A nanobody on a bacterial winged helix-turn-helix protein: what each replacement did

The surface covered by this binder is a mostly greasy patch on a bacterial winged helix-turn-helix transcriptional regulator, a member of a family best known for binding DNA. Two tryptophans dominate one side, a shallow nonpolar strip runs along the other, and a short polar stretch rich in serine and lysine lies between them. The binder is a nanobody. Structures and outcomes alike were computed, not measured, so every statement about binding here is a prediction from models.

Target sequence: MDINTKNKWGDKWGDKILSKSQIKVLAEIRNNPNITISQLAVVCNLGRTTIDRSISKLKEMGYIKRVGANKNGYWEIIK
Starting nanobody sequence: QVQLQESGGGLVQAGGSLRLSCAASGRTDDLHIMGWFRQAPGKEREFVTAIDYFGIIINYADSVKGRFTISRDNAKNTAYLQMNSLKPEDTAVYYCAGVTALSDDGGRPYVYWGQGTQVTVSS

Residues are numbered sequentially along each chain, not by an antibody scheme. In the starting model, the target's Trp9 met a cluster of binder residues that included Ile33, Phe37, Phe47 and Val99. Binder Phe54, in CDR2, covered target Ile23, Leu26, Ala27 and Arg30. Binder Leu102, in CDR3, lay over target Ile17, Leu18 and Ser19, and binder Asp30 formed a salt bridge with target Lys20.

1. The first round changed two CDR3 residues: aspartate 104 to leucine and proline 109 to aspartate. Asp104 had hydrogen-bonded to target Ser19 and Ser21, and Pro109 had rested on target Ile17. With both replacements in the binder, it was likely a poorer binder than the starting design, which remained the current lead. The model gave no dependable placement for the new side chains. A plausible reason is that leucine cannot form the side-chain hydrogen bonds aspartate made to the serines, though the pair was not separated.

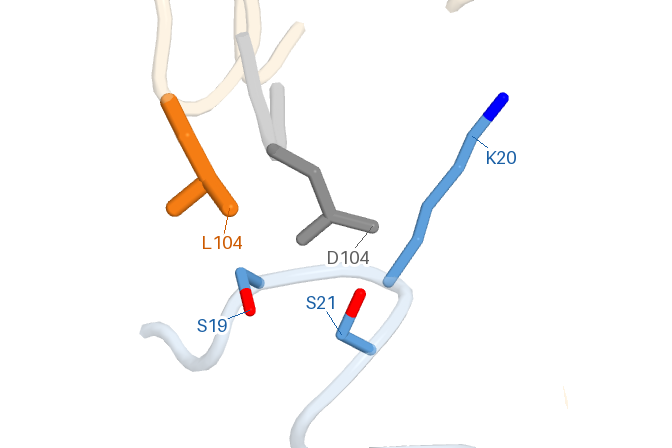
Close-up of aspartate 104 to leucine, with the old side chain in gray, the new one in orange, and target residues Ser19, Lys20 and Ser21 in blue. Each close-up shows one of several predicted models, with close polar atoms joined by dashes; the text counts only contacts that most of the models share.

2. Round 2 combined histidine 32 to lysine in CDR1, isoleucine 57 to leucine in CDR2, and aspartate 104 to asparagine in CDR3. His32 had touched target Ile17, Leu18 and Ile23 and hydrogen-bonded to the backbone of Leu18; Ile57 had sat against target Trp13 and Tyr63; Asp104 had its serine contacts. Together, these mutations were predicted to compromise affinity for the target severely. The new contacts could not be modelled reliably. Lysine 32 would have put a positive charge beside nonpolar residues, a likely but unproven contributor.

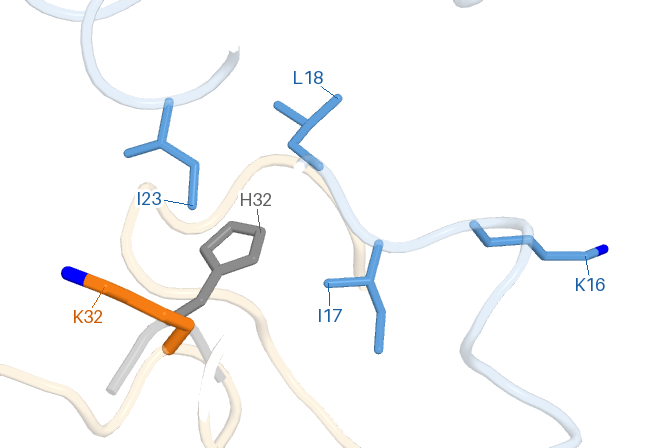
Close-up of histidine 32 to lysine, with target residues Lys16, Ile17, Leu18 and Ile23.

3. Next came valine 99 to isoleucine and tyrosine 110 to serine, both in CDR3. Val99 had lain against target Trp9, while Tyr110 had no steady contact with the target. Following these replacements, the binder was predicted to bind the target more tightly, and both were carried into a new current lead. Ile99 still lay against Trp9. Binder Phe37 gained target Thr5, and Ile57 lost Tyr63. The larger nonpolar side chain at 99 may have suited the tryptophan better, but the share owed to Ser110 is unknown.

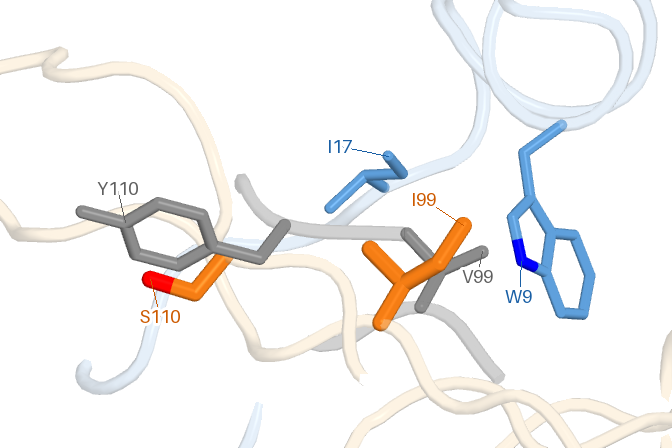
Close-up of valine 99 to isoleucine and tyrosine 110 to serine, with target residues Trp9 and Ile17.

4. Round 4 made two CDR2 replacements: aspartate 52 to leucine and phenylalanine 54 to tryptophan. Asp52 had rested on target Trp13, and Phe54 had covered Ile23, Leu26, Ala27 and Arg30. As a variant of the current lead, this was a much weaker binder of the target by prediction. Neither new side chain could be placed with confidence. Tryptophan is aromatic too, so its greater bulk may have been the difficulty, but the loss of Asp52's charge could equally be to blame.

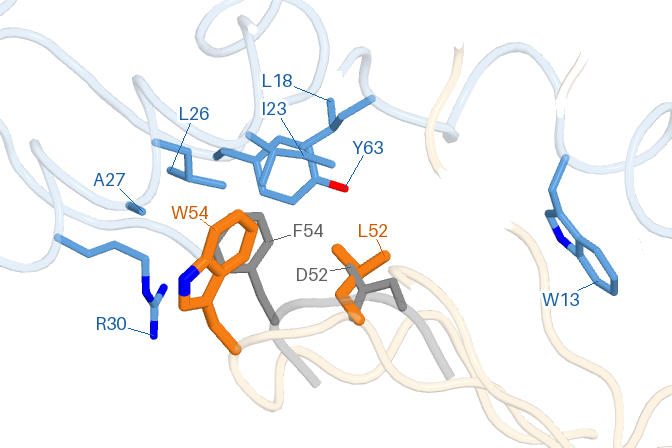
Close-up of phenylalanine 54 to tryptophan and aspartate 52 to leucine, with target residues Trp13, Leu18, Ile23, Leu26, Ala27, Arg30 and Tyr63.

5. Three replacements were made in round 5: asparagine 59 to valine in CDR2, and isoleucine 99 to tryptophan and valine 111 to tyrosine in CDR3. Asn59 had only grazed target Trp13, Ile99 had lain against Trp9, and Val111 had brushed Trp9. With all three in place, this was likely a far poorer binder than the current lead. No trustworthy new contacts emerged. Two large aromatic side chains near Trp9 may have been too bulky for the space, though the round cannot apportion the loss.

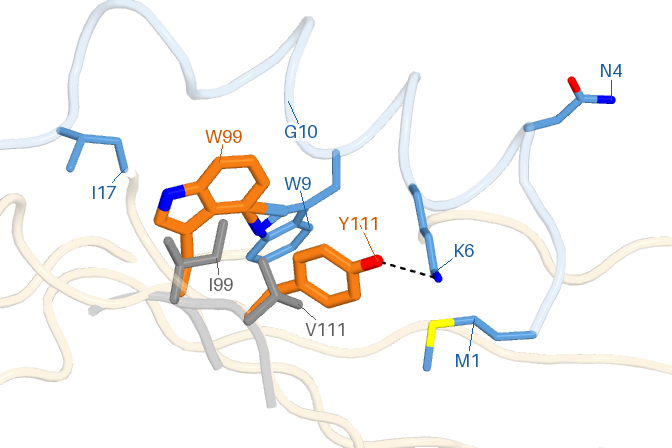
Close-up of isoleucine 99 to tryptophan and valine 111 to tyrosine, with target residues Met1, Asn4, Lys6, Trp9, Gly10 and Ile17.

6. Round 6 paired phenylalanine 54 to isoleucine in CDR2 with leucine 102 to aspartate in CDR3. Phe54 had its four-residue footprint on the nonpolar strip. Leu102 had covered target Ile17, Leu18 and Ser19, while its backbone hydrogen-bonded to the backbones of Leu18 and Lys20. The two mutations were predicted to compromise affinity for the target badly. The modelled contacts were too uncertain to read. Aspartate 102 would have set a charge against nonpolar Ile17 and Leu18, a probable cost, while the smaller side chain at 54 may have added to it.

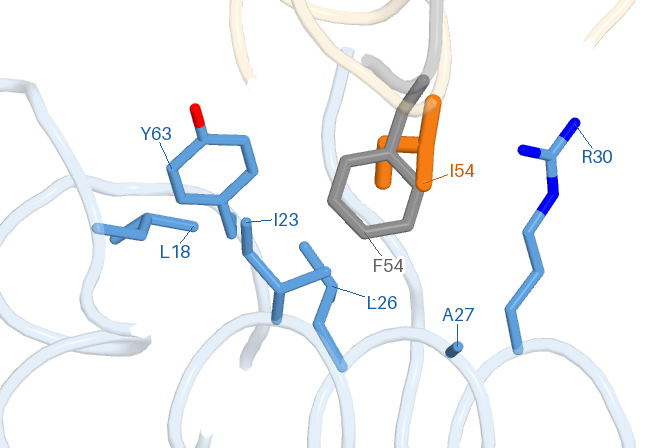
Close-up of phenylalanine 54 to isoleucine, with target residues Leu18, Ile23, Leu26, Ala27, Arg30 and Tyr63.

7. Isoleucine 57 to threonine, in CDR2, was combined with isoleucine 99 to leucine, in CDR3. Ile57 had contacted target Trp13 and Lys16, and Ile99 had contacted Trp9. Following these replacements, the binder was expected to bind about as tightly as the current lead, which was kept unchanged. Thr57 held Trp13 but lost Lys16, whereas Leu99 kept Trp9 and added Ile17. Binder Arg108 also came near target Lys6, a like-charge pairing. These small gains and losses may simply have offset one another.

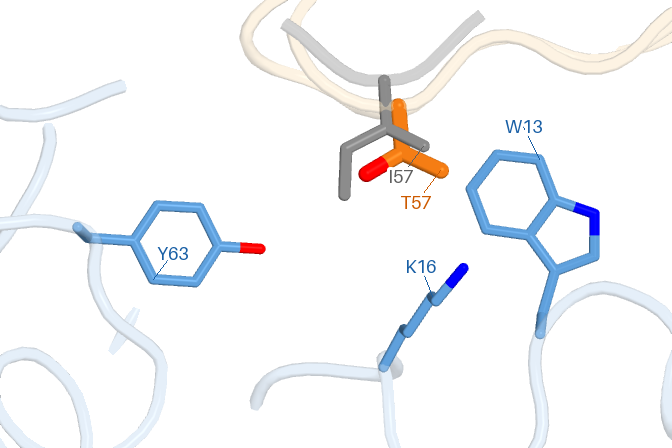
Close-up of isoleucine 57 to threonine, with target residues Trp13, Lys16 and Tyr63.

8. Round 8 made one replacement, valine 111 to glutamate, near the end of CDR3. Val111 had made only slight contact with target Trp9. As a variant of the current lead, this was a stronger binder of the target by prediction, and Glu111 was carried forward. It hydrogen-bonded to target Thr5 and Trp9 and formed a salt bridge with Lys8. Some contacts were lost elsewhere, including those of Asp30 with Lys20 and Phe47 with Lys12. The likely reason is that a negative side chain suits this positively charged, polar edge better than valine.

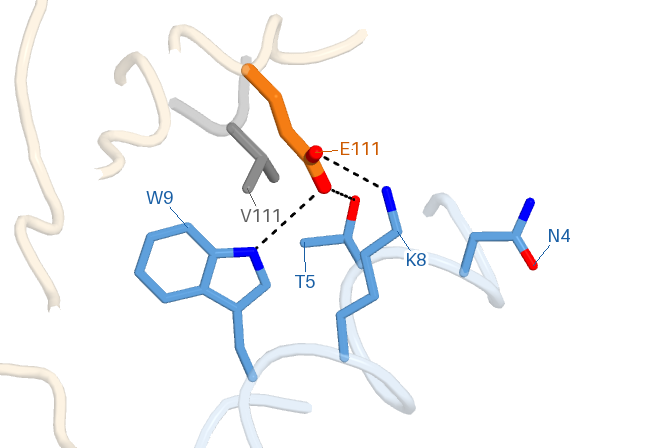
Close-up of valine 111 to glutamate, with target residues Asn4, Thr5, Lys8 and Trp9.

9. Isoleucine 33 to valine, in CDR1, was joined by phenylalanine 54 to isoleucine and isoleucine 57 to leucine, both in CDR2. Ile33 had reached target Trp9, Trp13 and Ile17; Phe54 had covered Ile23, Leu26, Ala27 and Arg30; Ile57 had met Trp13 and Lys16. With these changes it was likely a poorer binder than the current lead. Val33 lost Ile17 and Ile54 lost Ile23, although the backbone of residue 54 gained a hydrogen bond to Arg30. Leu57 added Lys12. The smaller side chains at 33 and 54 probably covered less nonpolar surface, which the gains did not repay.

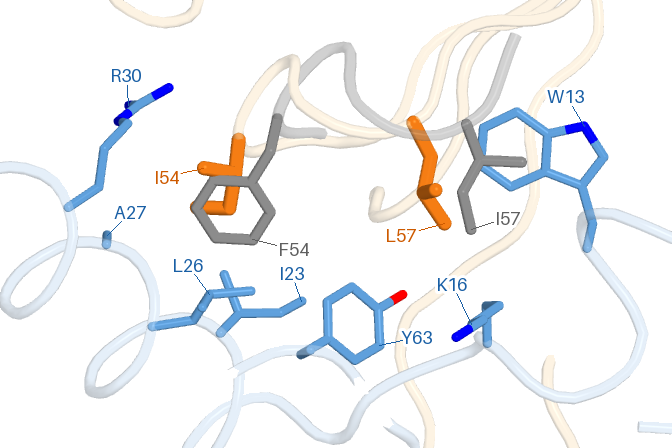
Close-up of phenylalanine 54 to isoleucine and isoleucine 57 to leucine, with target residues Trp13, Lys16, Ile23, Leu26, Ala27, Arg30 and Tyr63.

10. Round 10 changed isoleucine 99 to phenylalanine and aspartate 104 to asparagine, both in CDR3. Ile99 had contacted target Thr5 and Trp9, and Asp104 had hydrogen-bonded to Ser19 and Ser21. The combined mutations were predicted to compromise affinity for the target heavily. The new side chains had no reliable placement. Asparagine is polar but lacks aspartate's negative charge, which may matter beside Lys20; the bulk of phenylalanine at 99 is another candidate.

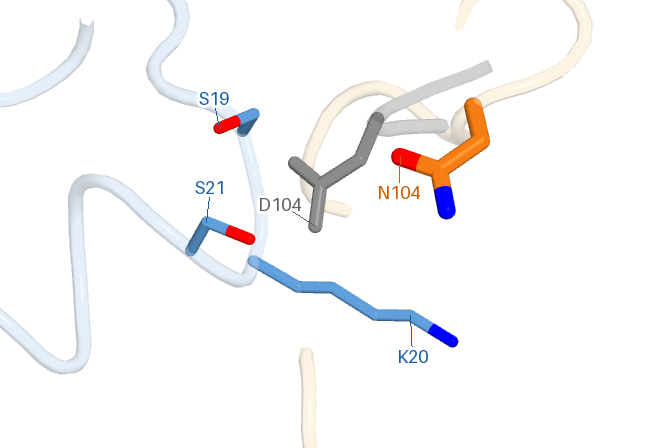
Close-up of aspartate 104 to asparagine, with target residues Ser19, Lys20 and Ser21.

11. This round brought histidine 32 to alanine in CDR1, isoleucine 57 to asparagine in CDR2, and arginine 108 to lysine in CDR3. His32 had touched target Ile17, Leu18 and Ile23 and hydrogen-bonded to the backbone of Leu18; Ile57 had contacted Trp13 and Lys16; Arg108 had no steady contact. Following these replacements, the binder was predicted to bind the target more tightly, and all three entered the new current lead. Ala32 only skimmed its old neighbors, while Asn57 kept both of its contacts. Asp30 regained contact with Lys20, but Asp29 lost a salt bridge to it. The contacts do not explain the gain, and no single replacement can claim it.

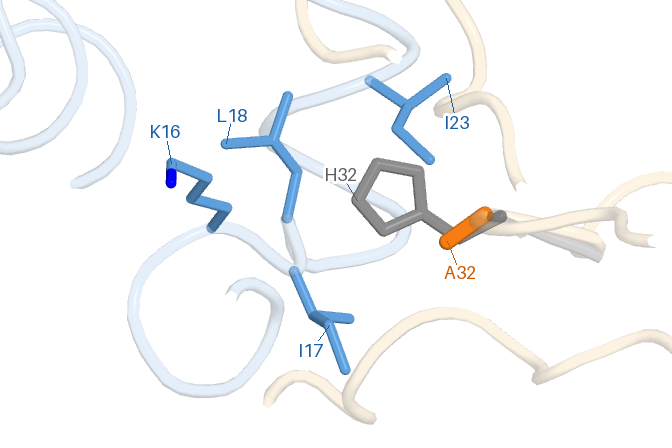
Close-up of histidine 32 to alanine, with target residues Lys16, Ile17, Leu18 and Ile23.

12. Two neighbors in CDR2 were changed: aspartate 52 to glutamate and tyrosine 53 to aspartate. Asp52 had lightly touched target Trp13 and Tyr63, and Tyr53 had lain against Ile23. As a variant of the current lead, this was a much weaker binder of the target by prediction. Glu52 sat more firmly on Trp13, but Asp53 hardly reached Ile23. Nearby, Phe54 lost Leu18 and Ile56 lost Tyr63. Exchanging an aromatic side chain for a small charged one beside isoleucine is the likelier cause.

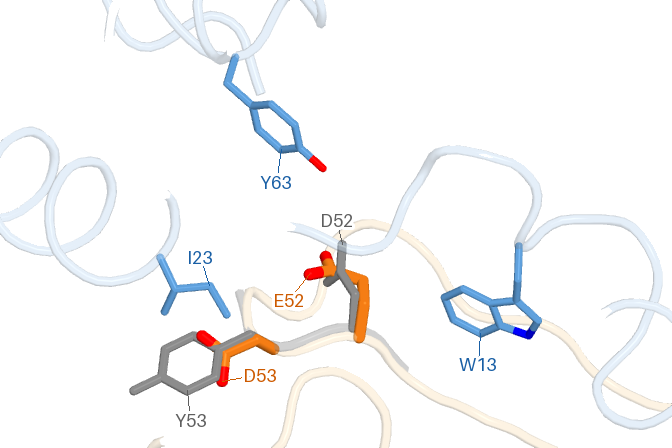
Close-up of aspartate 52 to glutamate and tyrosine 53 to aspartate, with target residues Trp13, Ile23 and Tyr63.

13. Glycine 35 to arginine, in CDR1, was paired with isoleucine 58 to valine, in CDR2. Gly35 had made marginal contact with target Trp9, and Ile58 with Trp13. With both replacements, this was likely a poorer binder than the current lead. Arg35 made only a glancing contact with Asn7, and Val58 had no steady contact. Binder Ile33, Phe37 and Ala50 all lost Trp9. A large charged side chain at 35 probably disturbed that nonpolar cluster.

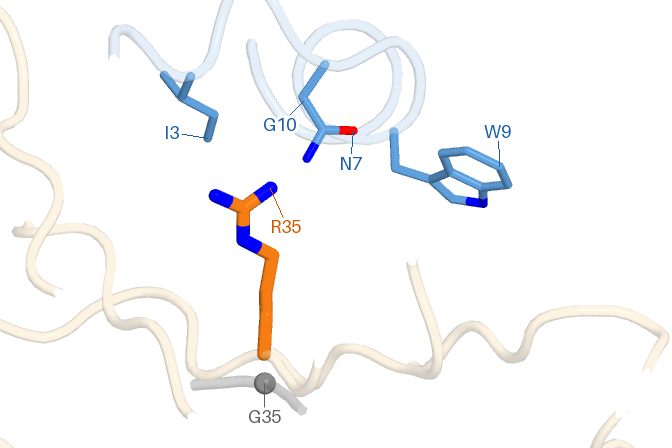
Close-up of glycine 35 to arginine, with target residues Ile3, Asn7, Trp9 and Gly10.

14. Round 14 combined isoleucine 33 to valine in CDR1 with phenylalanine 54 to glutamate in CDR2. Ile33 had contacted target Trp9, Trp13 and Ile17, and Phe54 had covered Leu18, Ile23, Leu26, Ala27 and Arg30. The pair was predicted to compromise affinity for the target strongly. Val33 kept all three contacts, but Glu54 kept only Leu26. The loss therefore seems to lie mainly at 54, where a charged side chain is a poor match for a largely nonpolar strip.

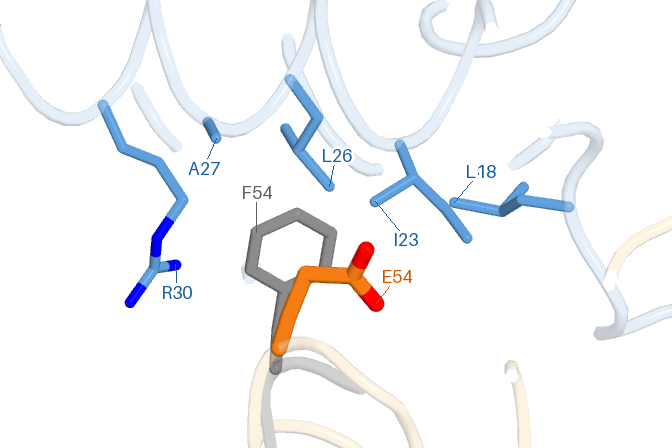
Close-up of phenylalanine 54 to glutamate, with target residues Leu18, Ile23, Leu26, Ala27 and Arg30.

15. Glycine 35 to methionine in CDR1 was tried with threonine 100 to valine and aspartate 104 to asparagine in CDR3. Gly35 had just met target Trp9, Thr100 had just met Ile17, and Asp104 had hydrogen-bonded to Ser19 and Ser21. Following these replacements, the binder was predicted to bind the target less tightly. Met35 reached Ile3, Val100 changed little, and Asn104 had no steady contact. Ala97 and Ile99 lost Trp9, and Leu102 lost Leu18. The missing serine hydrogen bonds and the disturbed tryptophan cluster both plausibly contributed.

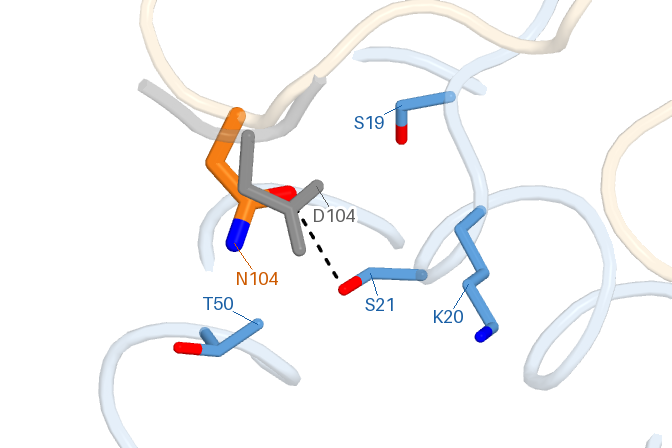
Close-up of aspartate 104 to asparagine, with target residues Ser19, Lys20, Ser21 and Thr50.

16. Round 16 tested phenylalanine 54 to valine on its own. This CDR2 residue had covered target Leu18, Ile23, Leu26, Ala27 and Arg30. As a variant of the current lead, it was a far weaker binder of the target by prediction. Val54 kept only Leu26 and Arg30. Valine is nonpolar but much smaller, so the loss of covered surface is the likely reason, and here no other replacement clouds the reading.

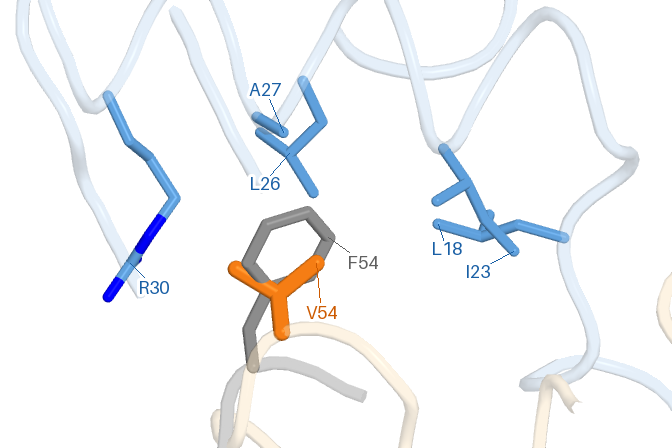
Close-up of phenylalanine 54 to valine, with target residues Leu18, Ile23, Leu26, Ala27 and Arg30.

17. Isoleucine 51 to aspartate, in CDR2, was also made alone. Ile51 had made only faint contact with target Trp13. With this replacement in the binder, it was likely a poorer binder than the current lead. Asp51 made the same faint contact, so the contacts do not account for the drop. A charge in place of a nonpolar side chain may have been unwelcome there.

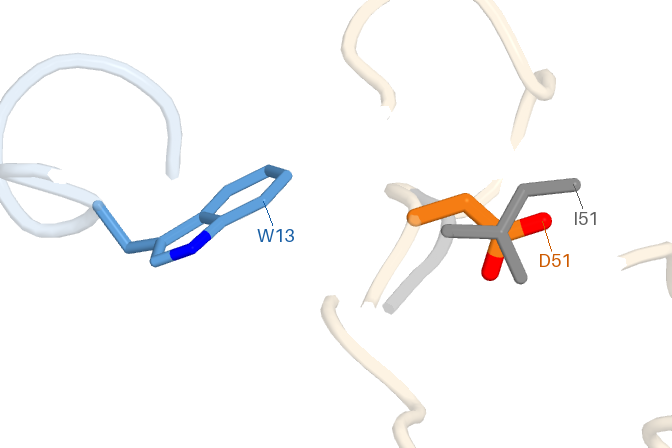
Close-up of isoleucine 51 to aspartate, with target residue Trp13.

The best design was therefore the lead from round 11. It differs from the start by alanine 32, asparagine 57, isoleucine 99, lysine 108, serine 110 and glutamate 111. It is predicted to bind far more tightly than the starting nanobody, through an interface modelled with moderate confidence.

Final nanobody sequence: QVQLQESGGGLVQAGGSLRLSCAASGRTDDLAIMGWFRQAPGKEREFVTAIDYFGININYADSVKGRFTISRDNAKNTAYLQMNSLKPEDTAVYYCAGITALSDDGGKPSEYWGQGTQVTVSS

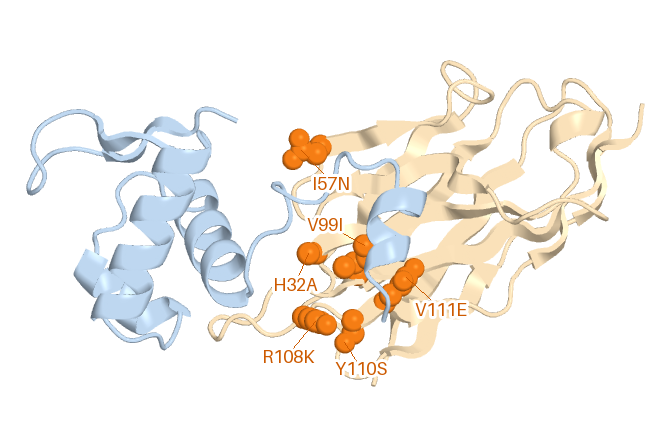
The whole final complex, with the target in pale blue, the binder in pale orange, and the side chains that differ from the start as orange spheres.

What this target wants from a binder, as far as the predictions go, is a broad nonpolar footprint with a few well-placed charges. Position 54 carries the clearest lesson: they favor phenylalanine over the target's Leu18-to-Arg30 strip. Valine alone was far worse, and isoleucine, glutamate and tryptophan all appeared in losing combinations.

Around target Trp9, the predictions favor a medium-sized nonpolar side chain at 99. Isoleucine came with a gain and leucine with no clear change, while tryptophan and phenylalanine appeared only in heavy losses, always with other replacements. Glycine at 35 also looks worth keeping, since arginine and methionine there each accompanied lost contacts with Trp9.

Charge pays at the edges. Glutamate at 111, tested alone, gained partners in Thr5, Trp9 and Lys8. Aspartate at 104 appears to suit Ser19 and Ser21, as every combination that replaced it lost, including three with asparagine. Charge looks riskier near the nonpolar surface: aspartate at 51 was worse by itself, and aspartate at 53 or 102 featured in large losses.

Positions 32 and 57 seem more tolerant. Alanine and asparagine there belonged to a winning set, but their separate effects remain unknown, and lysine at 32 appeared only in a losing one. The predictions favor keeping the aromatic at 54 and the aspartate at 104, and avoiding oversized side chains beside Trp9 and charges against the nonpolar strip.